The surface that this nanobody covered on its target, the plasmid stabilization system protein ParE from Sphingobacteriaceae, was mostly beta strand. Aromatic and aliphatic side chains made a greasy floor, bordered by more polar loops and the edge of a helix.

The target sequence: MSLSIFYTPTAKETLTAVYSFIEGKFGRHSADKFLLKAERTIAVVGKQPFLFRASAIDTQIRIALVTKQCSLFYLVRDSSVHLLFFWDNRQEPI

The starting nanobody: QWQLVESGGGLVQAGGSLRLSCTASGFTFSNGVTGWYRQTAGNEREWVAFILNNGSTIYADSVKGRFTISRDNAKNTVYLQMNSLKPEDTAVYYCATHLVRNGLLGTYWGQGTPVTVSS

Computed backbone of the complex, before any changes:
């Protein structure tokens, strides 16, 4: 039984931003592969929310590796998972 | 050597304001995701706010509209401006940075700064 998945506005915005970054840098094929991996990772998180170890022992924040370069930060609640944001470590700081 | 140093905590009356600071040495905040967490006795650390390397911000619902996270790259410092403080905001506040080093995601924590909001 999978937990309910809720996107925050920032998760939607950052998923789009990472897709656009990959598309611009590496082309649409690479961006589509990323999106597929993101969708698969979200499904795994919904089915096995504790599969990915928390980044710190005493926090509710968990971090799933979507790719070697991109992580998904999320929260596990009693009956739901809340996606916080996607972060690609190749994006340039502002 | 990598260090995070928090400051700015203390005692404040409800409705008041505080600004917390987190200064990094040995790395730059713009290379990762930096956030504030808080912890009350007997509970897990609760996330409060994150600022991403591209400047995007996200807030926990309990602080949205009252707290603002920001970054000063010249000072390598992240701030948490806390306005309209409530007694339930009483906690030890921790700065943390999440970044990838040698292909591994790591988290680096400060020592924490206590905040007490009196009614």
């Amino acid at each position: 039984m999978s937990l309910s998945i809720f996107y925050t506005p920032t998760a939607k915005e950052t998923l789009t931003a990472v897709y656009s970054f990959i598309e611009g840098k590496f082309g649409r094929h690479s961006a589509d592969k990323f999106l597929l991996k993101a969708e698969r990772t979200i499904a795994v998180v919904g089915k096995q929310p504790f599969l990915f170890r928390a980044s710190a022992i005493d926090t509710q924040i968990r971090i799933a590796l979507v790719t070697k370069q991109c992580s998904l930060f999320y929260l596990v609640r009693d009956s739901s998972v809340h996606l916080l944001f996607f972060w690609d470590n190749r994006q340039e700081p502002i | 050597q990598w260090q995070l140093v928090e400051s700015g905590g203390g005692l404040v009356q409800a409705g008041g304001s505080l600004r917390l600071s987190c200064t990094a040495s040995g790395f730059t905040f713009s290379n990762g995701v930096t956030g504030w967490y808080r912890q009350t006795a007997g509970n897990e650390r609760e996330w409060v706010a994150f600022i991403l390397n591209n400047g995007s911000t996200i807030y926990a619902d309990s602080v949205k509209g009252r707290f603002t996270i920001s970054r000063d790259n010249a000072k390598n410092t992240v701030y948490l401006q806390m306005n309209s403080l409530k007694p339930e905001d009483t906690a030890v506040y921790y700065c943390a940075t999440h970044l990838v080093r040698n292909g591994l995601l790591g988290t680096y924590w400060g020592q924490g700064t206590p905040v007490t909001v009196s009614s």

Numbering runs sequentially along each chain and follows no antibody scheme. All structures and effects on binding were computed, and none was tested by experiment.

The first design changed His98 to Leu and Thr107 to Asn, both in the nanobody's third binding loop, CDR3. His98 had rested against target Phe73, while Thr107 grazed target Ser55. This variant was predicted to be a much weaker binder than the start. It had no reliable placement on ParE, so there were no new contacts to interpret.

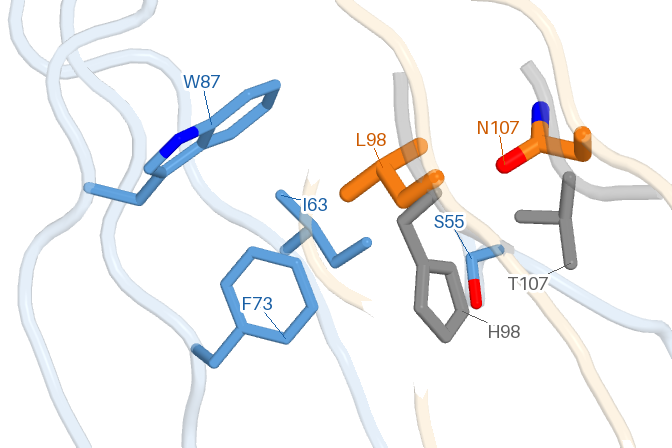
His98 to Leu and Thr107 to Asn on the earlier pose, with old side chains gray, new ones orange, and target Ser55, Ile63, Phe73 and Trp87 blue. In every panel, a dashed line is a polar contact in that particular model; the description keeps to bonds found in a majority of the models.

Next came Val33 to Tyr in CDR1 and Asn54 to Trp in CDR2. Val33 had nestled against target Phe85 and Trp87, and Asn54 against target Ile94. In predicted binding, the advantage went to the start by a wide margin. No convincing complex emerged, perhaps because the larger rings lacked room.

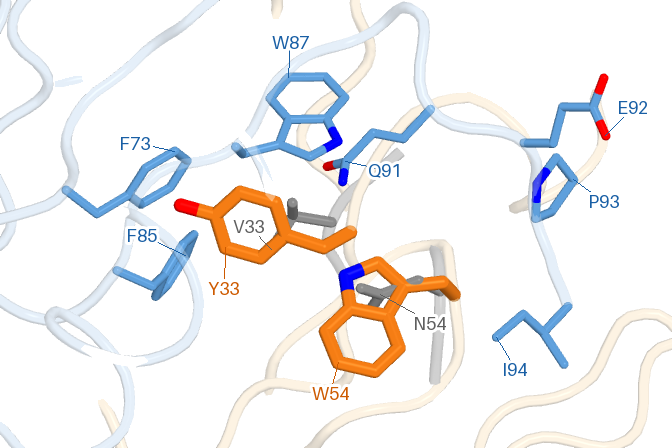
Val33 to Tyr and Asn54 to Trp on the earlier pose, near target Phe85, Trp87 and Ile94.

Another design combined Val33 to Leu, Leu99 to Met and Thr107 to Ser. Val33 had sat on target Phe85 and Trp87, while Leu99 and Thr107 brushed target Trp87 and Ser55, respectively. The result was modeled as a far looser binder than the start, with an uncertain position. Both enlargements of Val33 had now fared badly, suggesting a tight space, though neither came alone.

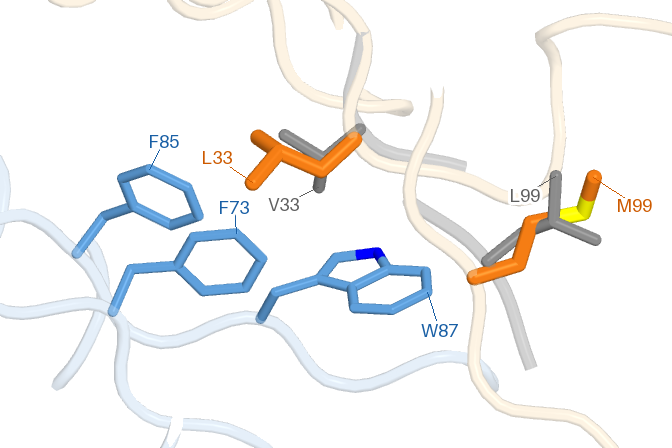
Val33 to Leu and Leu99 to Met on the earlier pose, beside target Phe73, Phe85 and Trp87.

Leu52 to His, His98 to Met and Val100 to Trp followed. On the target, Leu52 had touched Phe85, His98 had met Phe73, and Val100 had lain against Trp87 and Asn89. For computed binding, this was a long step backward from the start. No dependable pose was found, leaving the blame unassigned.

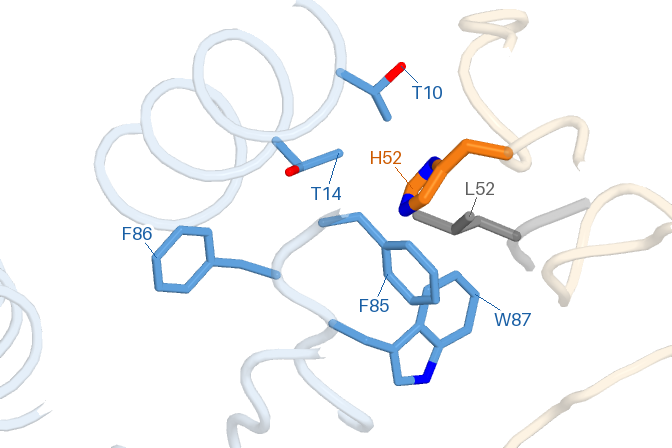
Leu52 to His, with target Thr10, Thr14, Phe85 and Trp87.

Within CDR2, Leu52 to Gly was paired with Thr57 to Val. Leu52 had covered target Phe85, and Thr57 had only skimmed target Thr10. The variant was expected to bind much more weakly than the start. Its placement was unresolved, but glycine has no side chain and plausibly left the phenylalanine uncovered.

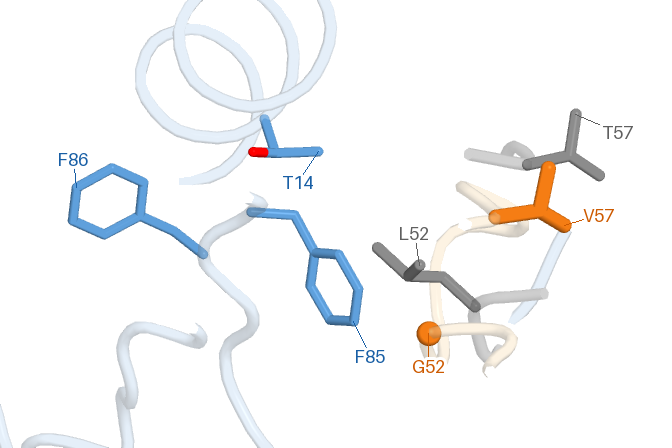
Leu52 to Gly and Thr57 to Val, with target Thr14, Phe85 and Phe86.

Gly32 to Val, Asn53 to Val and His98 to Leu came together. Gly32 had grazed target Trp87, and His98 had leaned on target Phe73. Asn53 had touched target Pro93 and hydrogen bonded to the target backbone at Gln91 and Ile94. The prediction strongly favored the start. The variant found no clear seat, and one possible cost was that valine cannot make asparagine's side-chain hydrogen bonds.

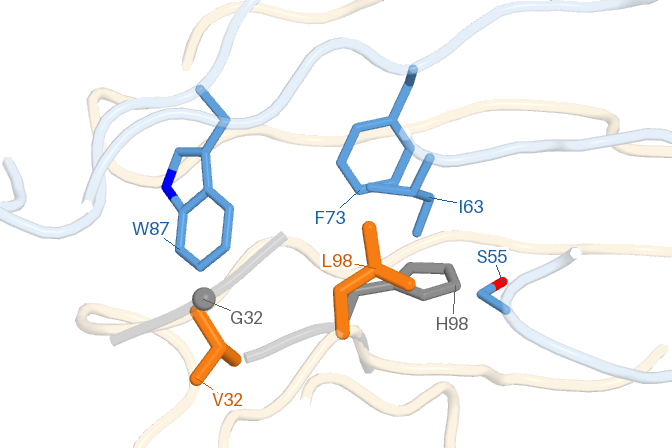
His98 to Leu and Gly32 to Val on the earlier pose, near target Phe73 and Trp87.

The next design changed His98 to Tyr and Val100 to Asn. The histidine had contacted target Phe73, and the valine target Trp87 and Asn89. This produced a tighter predicted binder than the start, and both changes were carried forward.

Tyr98 kept target Phe73 and also reached Ser55 and Ile63. Asn100 retained the valine's packing partners while hydrogen bonding to target Ser71, Asn89 and the backbone of Lys68. Binder Gly103 gained a backbone hydrogen bond with that lysine, although binder Asn54 lost touch with target Ile94. The longer aromatic side chain probably covered more floor while the amide suited the polar rim, but their contributions could not be separated.

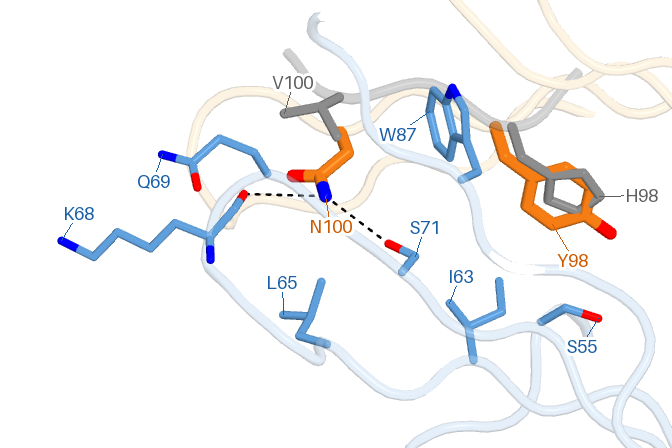
Val100 to Asn and His98 to Tyr, with target Ser55, Ile63, Lys68, Ser71 and Trp87.

On this base came Ile58 to His, Asn102 to Gly and Thr107 to Ser. Ile58 had lain among target Thr8, Thr10, Leu84 and Phe85. Asn102 had brushed target Lys68, Gln69 and Asn89, and Thr107 had hydrogen bonded to the backbone of target Ser55. Modeled binding fell far behind the best design so far. No trustworthy pose remained, possibly because histidine suited the isoleucine's partly greasy niche poorly.

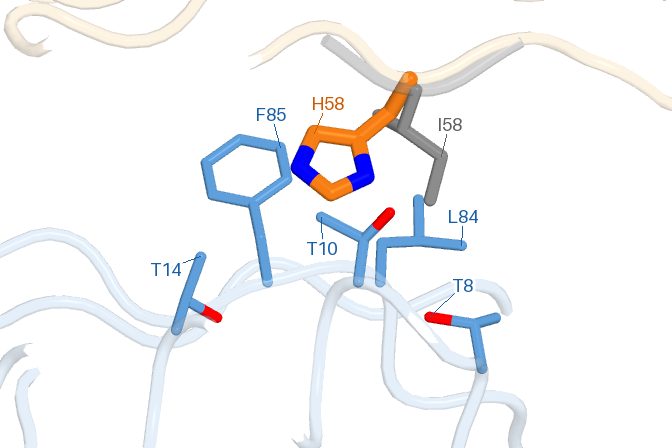
Ile58 to His on the earlier pose, among target Thr8, Thr10, Leu84 and Phe85.

Asn53 to Ser, Leu99 to Gln and Asn100 to Leu made up another design. Asn53 had hydrogen bonded to target Trp87, Gln91 and Ile94 and touched Pro93. Leu99 had skimmed target Trp87, and Asn100 had bonded to target Lys68, Ser71 and Asn89. The variant was a much weaker predicted binder than the best design so far. Ser53 and Gln99 made only glancing contacts, Leu100 merely rested on target Asn89, and binder Gly103 lost its backbone bond. Stripping hydrogen bonds from both sites likely outweighed some new packing elsewhere.

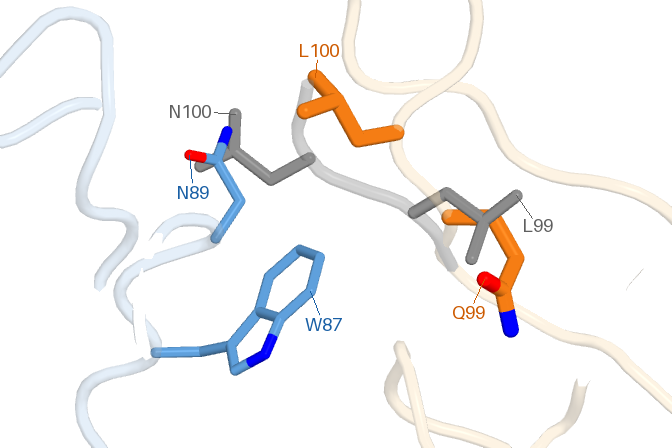
Asn100 to Leu and Leu99 to Gln near target Trp87 and Asn89, with the old binder laid onto the new pose.

Ile58 to Asp was then coupled with Asn100 to Val. Ile58 had filled the niche beside target Leu84 and Phe85, and Asn100 had bonded to the rim around target Lys68. The computed advantage lay heavily with the best design so far. The variant could not be placed with confidence. A charge against nonpolar side chains and the loss of the amide could both have hurt.

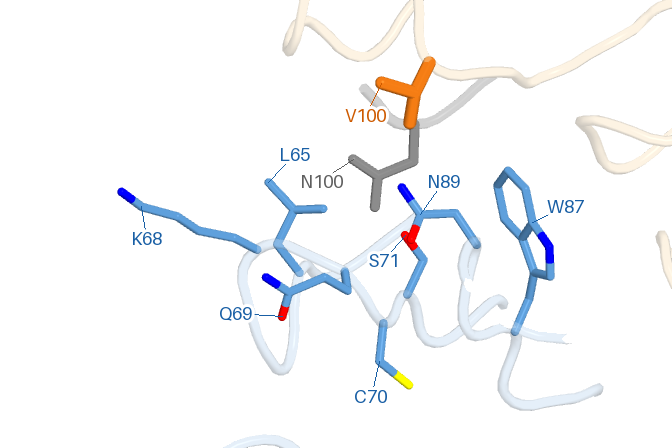
Asn100 to Val on the earlier pose, with target Lys68, Ser71, Trp87 and Asn89.

Gly55 to Glu and Leu105 to Met altered a glycine that just reached target Ile94 and a leucine that pressed on target Ile63. The resulting binder was modeled as looser than the best design so far. Glu55 found no steady partner, while Met105 touched both Ile63 and Leu65 of the target. These contacts did not explain the decline.

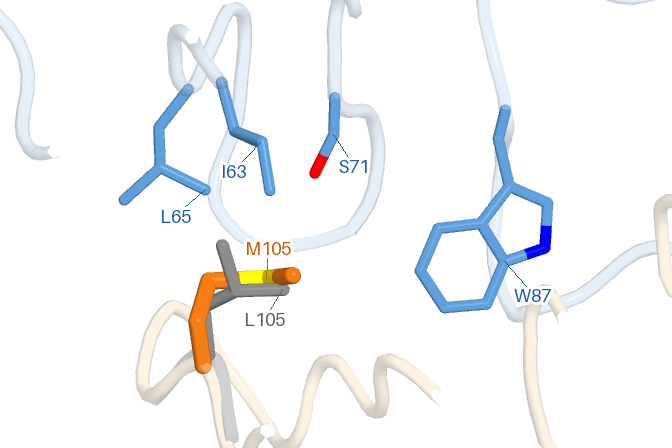
Leu105 to Met, with target Ile63, Leu65, Ser71 and Trp87.

Next were Ile58 to Thr and Gly103 to Glu. Ile58 had contacted target Thr8, Thr10, Leu84 and Phe85, and Gly103 had paired backbone to backbone with target Lys68. In predicted binding, this was a step back from the best design so far. Thr58 kept only target Phe85, Glu103 had no lasting contact, and binder Leu105 let go of target Ile63. Those losses apparently exceeded the gains, which included a hydrogen bond from binder Tyr98 to target Ser71.

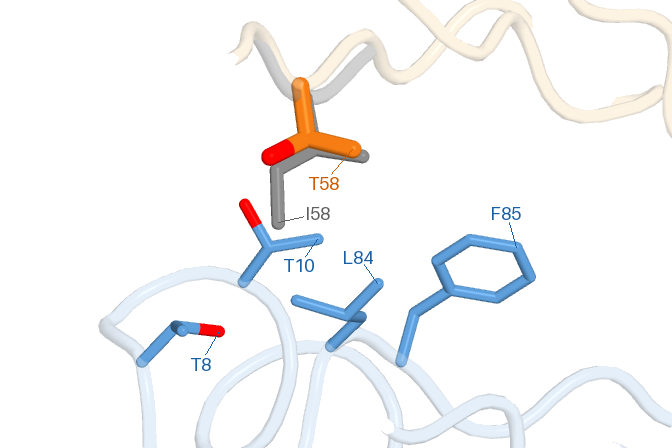
Ile58 to Thr, with target Thr8, Thr10, Leu84 and Phe85.

Phe29 to Ile, Ser56 to Thr and Thr107 to Asp spanned all three loops. Phe29 had made no steady target contact, Ser56 had grazed target Thr14, and Thr107 had bonded to the backbone of target Ser55. The variant was predicted to bind more strongly than the best design so far and replaced it, with all three changes kept.

Asp107 formed a salt bridge with target Arg53 and a hydrogen bond to the backbone of target Ala56. The backbone of binder Leu105 also bonded to that arginine. Ile29 stayed off the target and Thr56 touched it only lightly, so the charge pair was the likeliest explanation, although it was not tested alone.

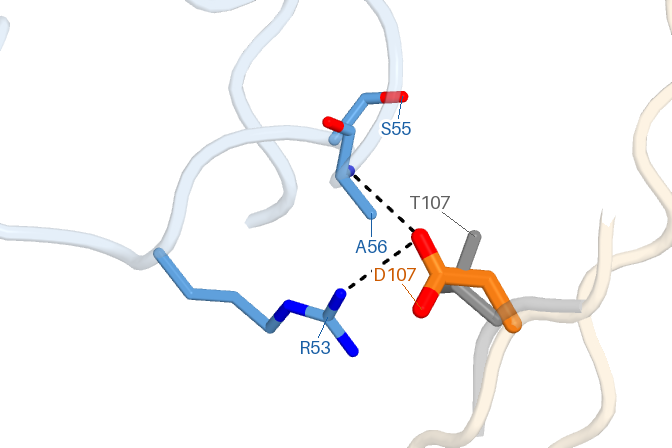
Thr107 to Asp, with target Arg53, Ser55 and Ala56.

Phe50 to Arg and Asn53 to Asp came next. Phe50 had sat against target Phe73 and Phe85, and Asn53 had bonded to target Trp87, Gln91 and Ile94. The modeled comparison went overwhelmingly to the best design so far. The nanobody adopted a different pose, with Arg50 forming a salt bridge to target Asp58 and Asp53 bonding to target Thr10. These new polar contacts seemingly could not make up for the original fit on the aromatic floor.

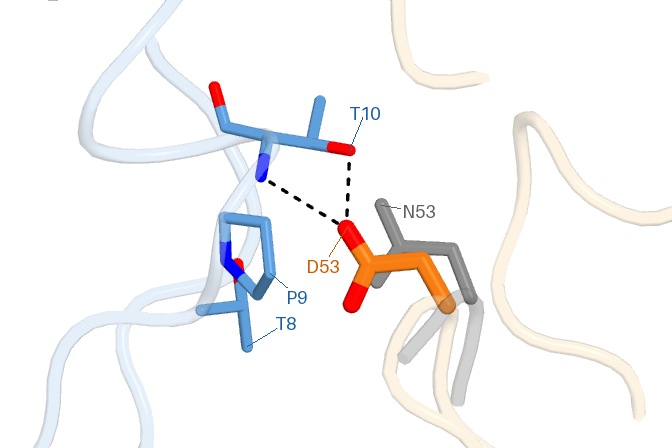
Asn53 to Asp near target Thr8, Pro9 and Thr10, with the old binder laid onto the new pose.

Another design joined Gly55 to Leu with Tyr98 to Trp. Gly55 had lacked a steady partner, whereas Tyr98 had hydrogen bonded to target Ser55 and lain against Ile63 and Phe73. The product was a far looser computed binder than the best design so far. Leu55 reached target Ile94, and Trp98 kept the greasy contacts but lost target Ser55. Binder Asn53 also lost its bond to target Trp87. Added bulk appeared to be a poor trade for those hydrogen bonds.

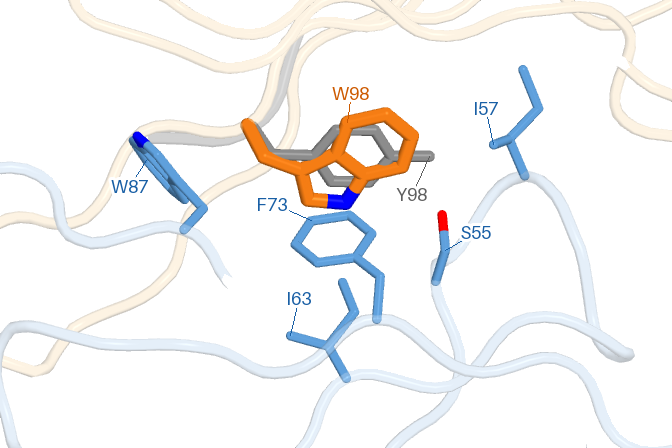
Tyr98 to Trp, with target Ser55, Ile63 and Phe73.

Phe50 to Leu, Thr57 to Tyr and Leu105 to Val followed. Phe50 had bridged target Phe73 and Phe85, Thr57 had brushed target Thr10, and Leu105 had engaged target Arg53, Ile63 and Leu65. Expected binding dropped sharply from the best design so far. Leu50 held only target Phe85, Val105 held only target Leu65, and Tyr57 made no stable contact. The two smaller side chains probably could not span their sites.

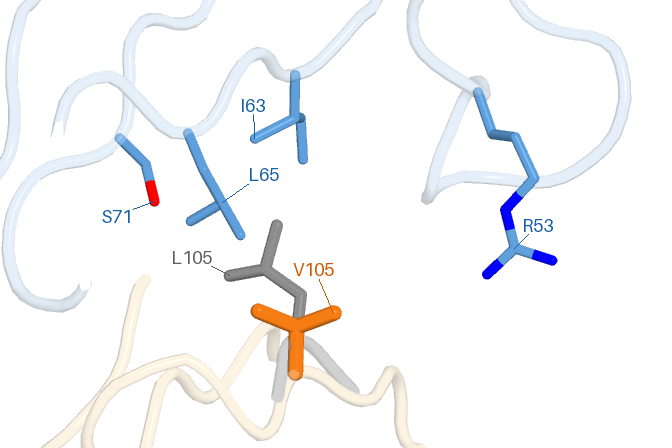
Leu105 to Val, with target Arg53, Ile63 and Leu65.

Leu52 to Asn was combined with Asn53 to Ser and Asn100 to Leu. Leu52 had rested on target Phe85, Asn53 had bonded to target Trp87, Gln91 and Ile94, and Asn100 to target Lys68 and Asn89. This variant was predicted to be much weaker than the best design so far. It had no settled pose, but the result echoed the earlier replacement of the same two asparagines.

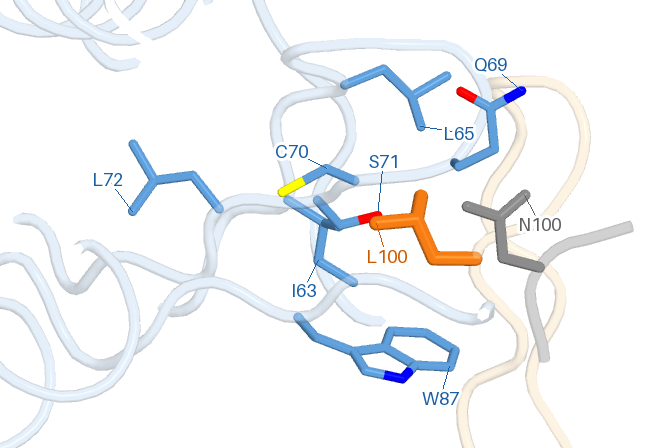
Asn100 to Leu on the earlier pose, near target Gln69, Ser71 and Trp87.

Leu104 to Glu and Gly106 to Thr both lay in CDR3. Leu104 had made no consistent target contact, and Gly106 had just grazed target Arg53. In predicted binding, the variant had the advantage over the best design so far, and both changes were kept. Glu104 still had no steady partner and Thr106 still only grazed the arginine, so the contacts did not account for the gain. A less flexible loop or a more favorable local charge was conceivable.

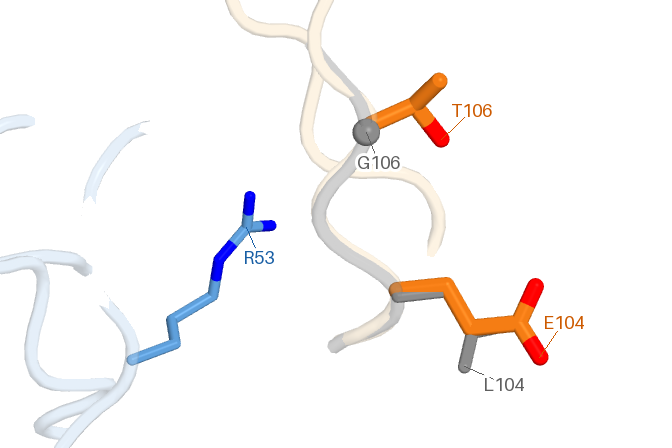
Gly106 to Thr and Leu104 to Glu, with target Arg53.

That design was the best overall, with a confidently modeled interface and far better predicted binding than the start. It carried Phe29 to Ile, Ser56 to Thr, His98 to Tyr, Val100 to Asn, Leu104 to Glu, Gly106 to Thr and Thr107 to Asp.

Its sequence: QWQLVESGGGLVQAGGSLRLSCTASGFTISNGVTGWYRQTAGNEREWVAFILNNGTTIYADSVKGRFTISRDNAKNTVYLQMNSLKPEDTAVYYCATYLNRNGELTDYWGQGTPVTVSS

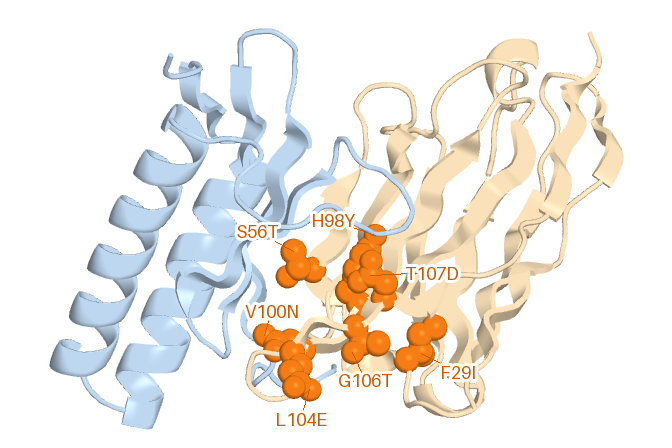
The whole final complex, with the target pale blue, the binder pale orange and side chains that differ from the start as orange spheres.

The predictions favored a binder with well-fitted nonpolar side chains over ParE's floor. Binder Val33, Phe50, Leu52 and Ile58 surrounded target Phe85, framework Trp47 covered target Ile61, Leu75 and Leu84, and binder Leu105 reached target Ile63. At binder position 98, tyrosine offered both a ring for target Phe73 and a hydroxyl for target Ser55.

Around the rim, they favored precise polar partners: binder Asn53 for target Trp87 and the backbone near the target's C terminus, binder Asn100 and Gly103 for the backbone of target Lys68, and an acidic residue at binder position 107 for target Arg53. Because changes always came in groups, each preference remained an inference. The predictions went against designs that enlarged the binder's Val33, put smaller, polar or charged residues at positions 50, 52 and 58, or gave up the hydrogen-bonding asparagines at 53 and 100.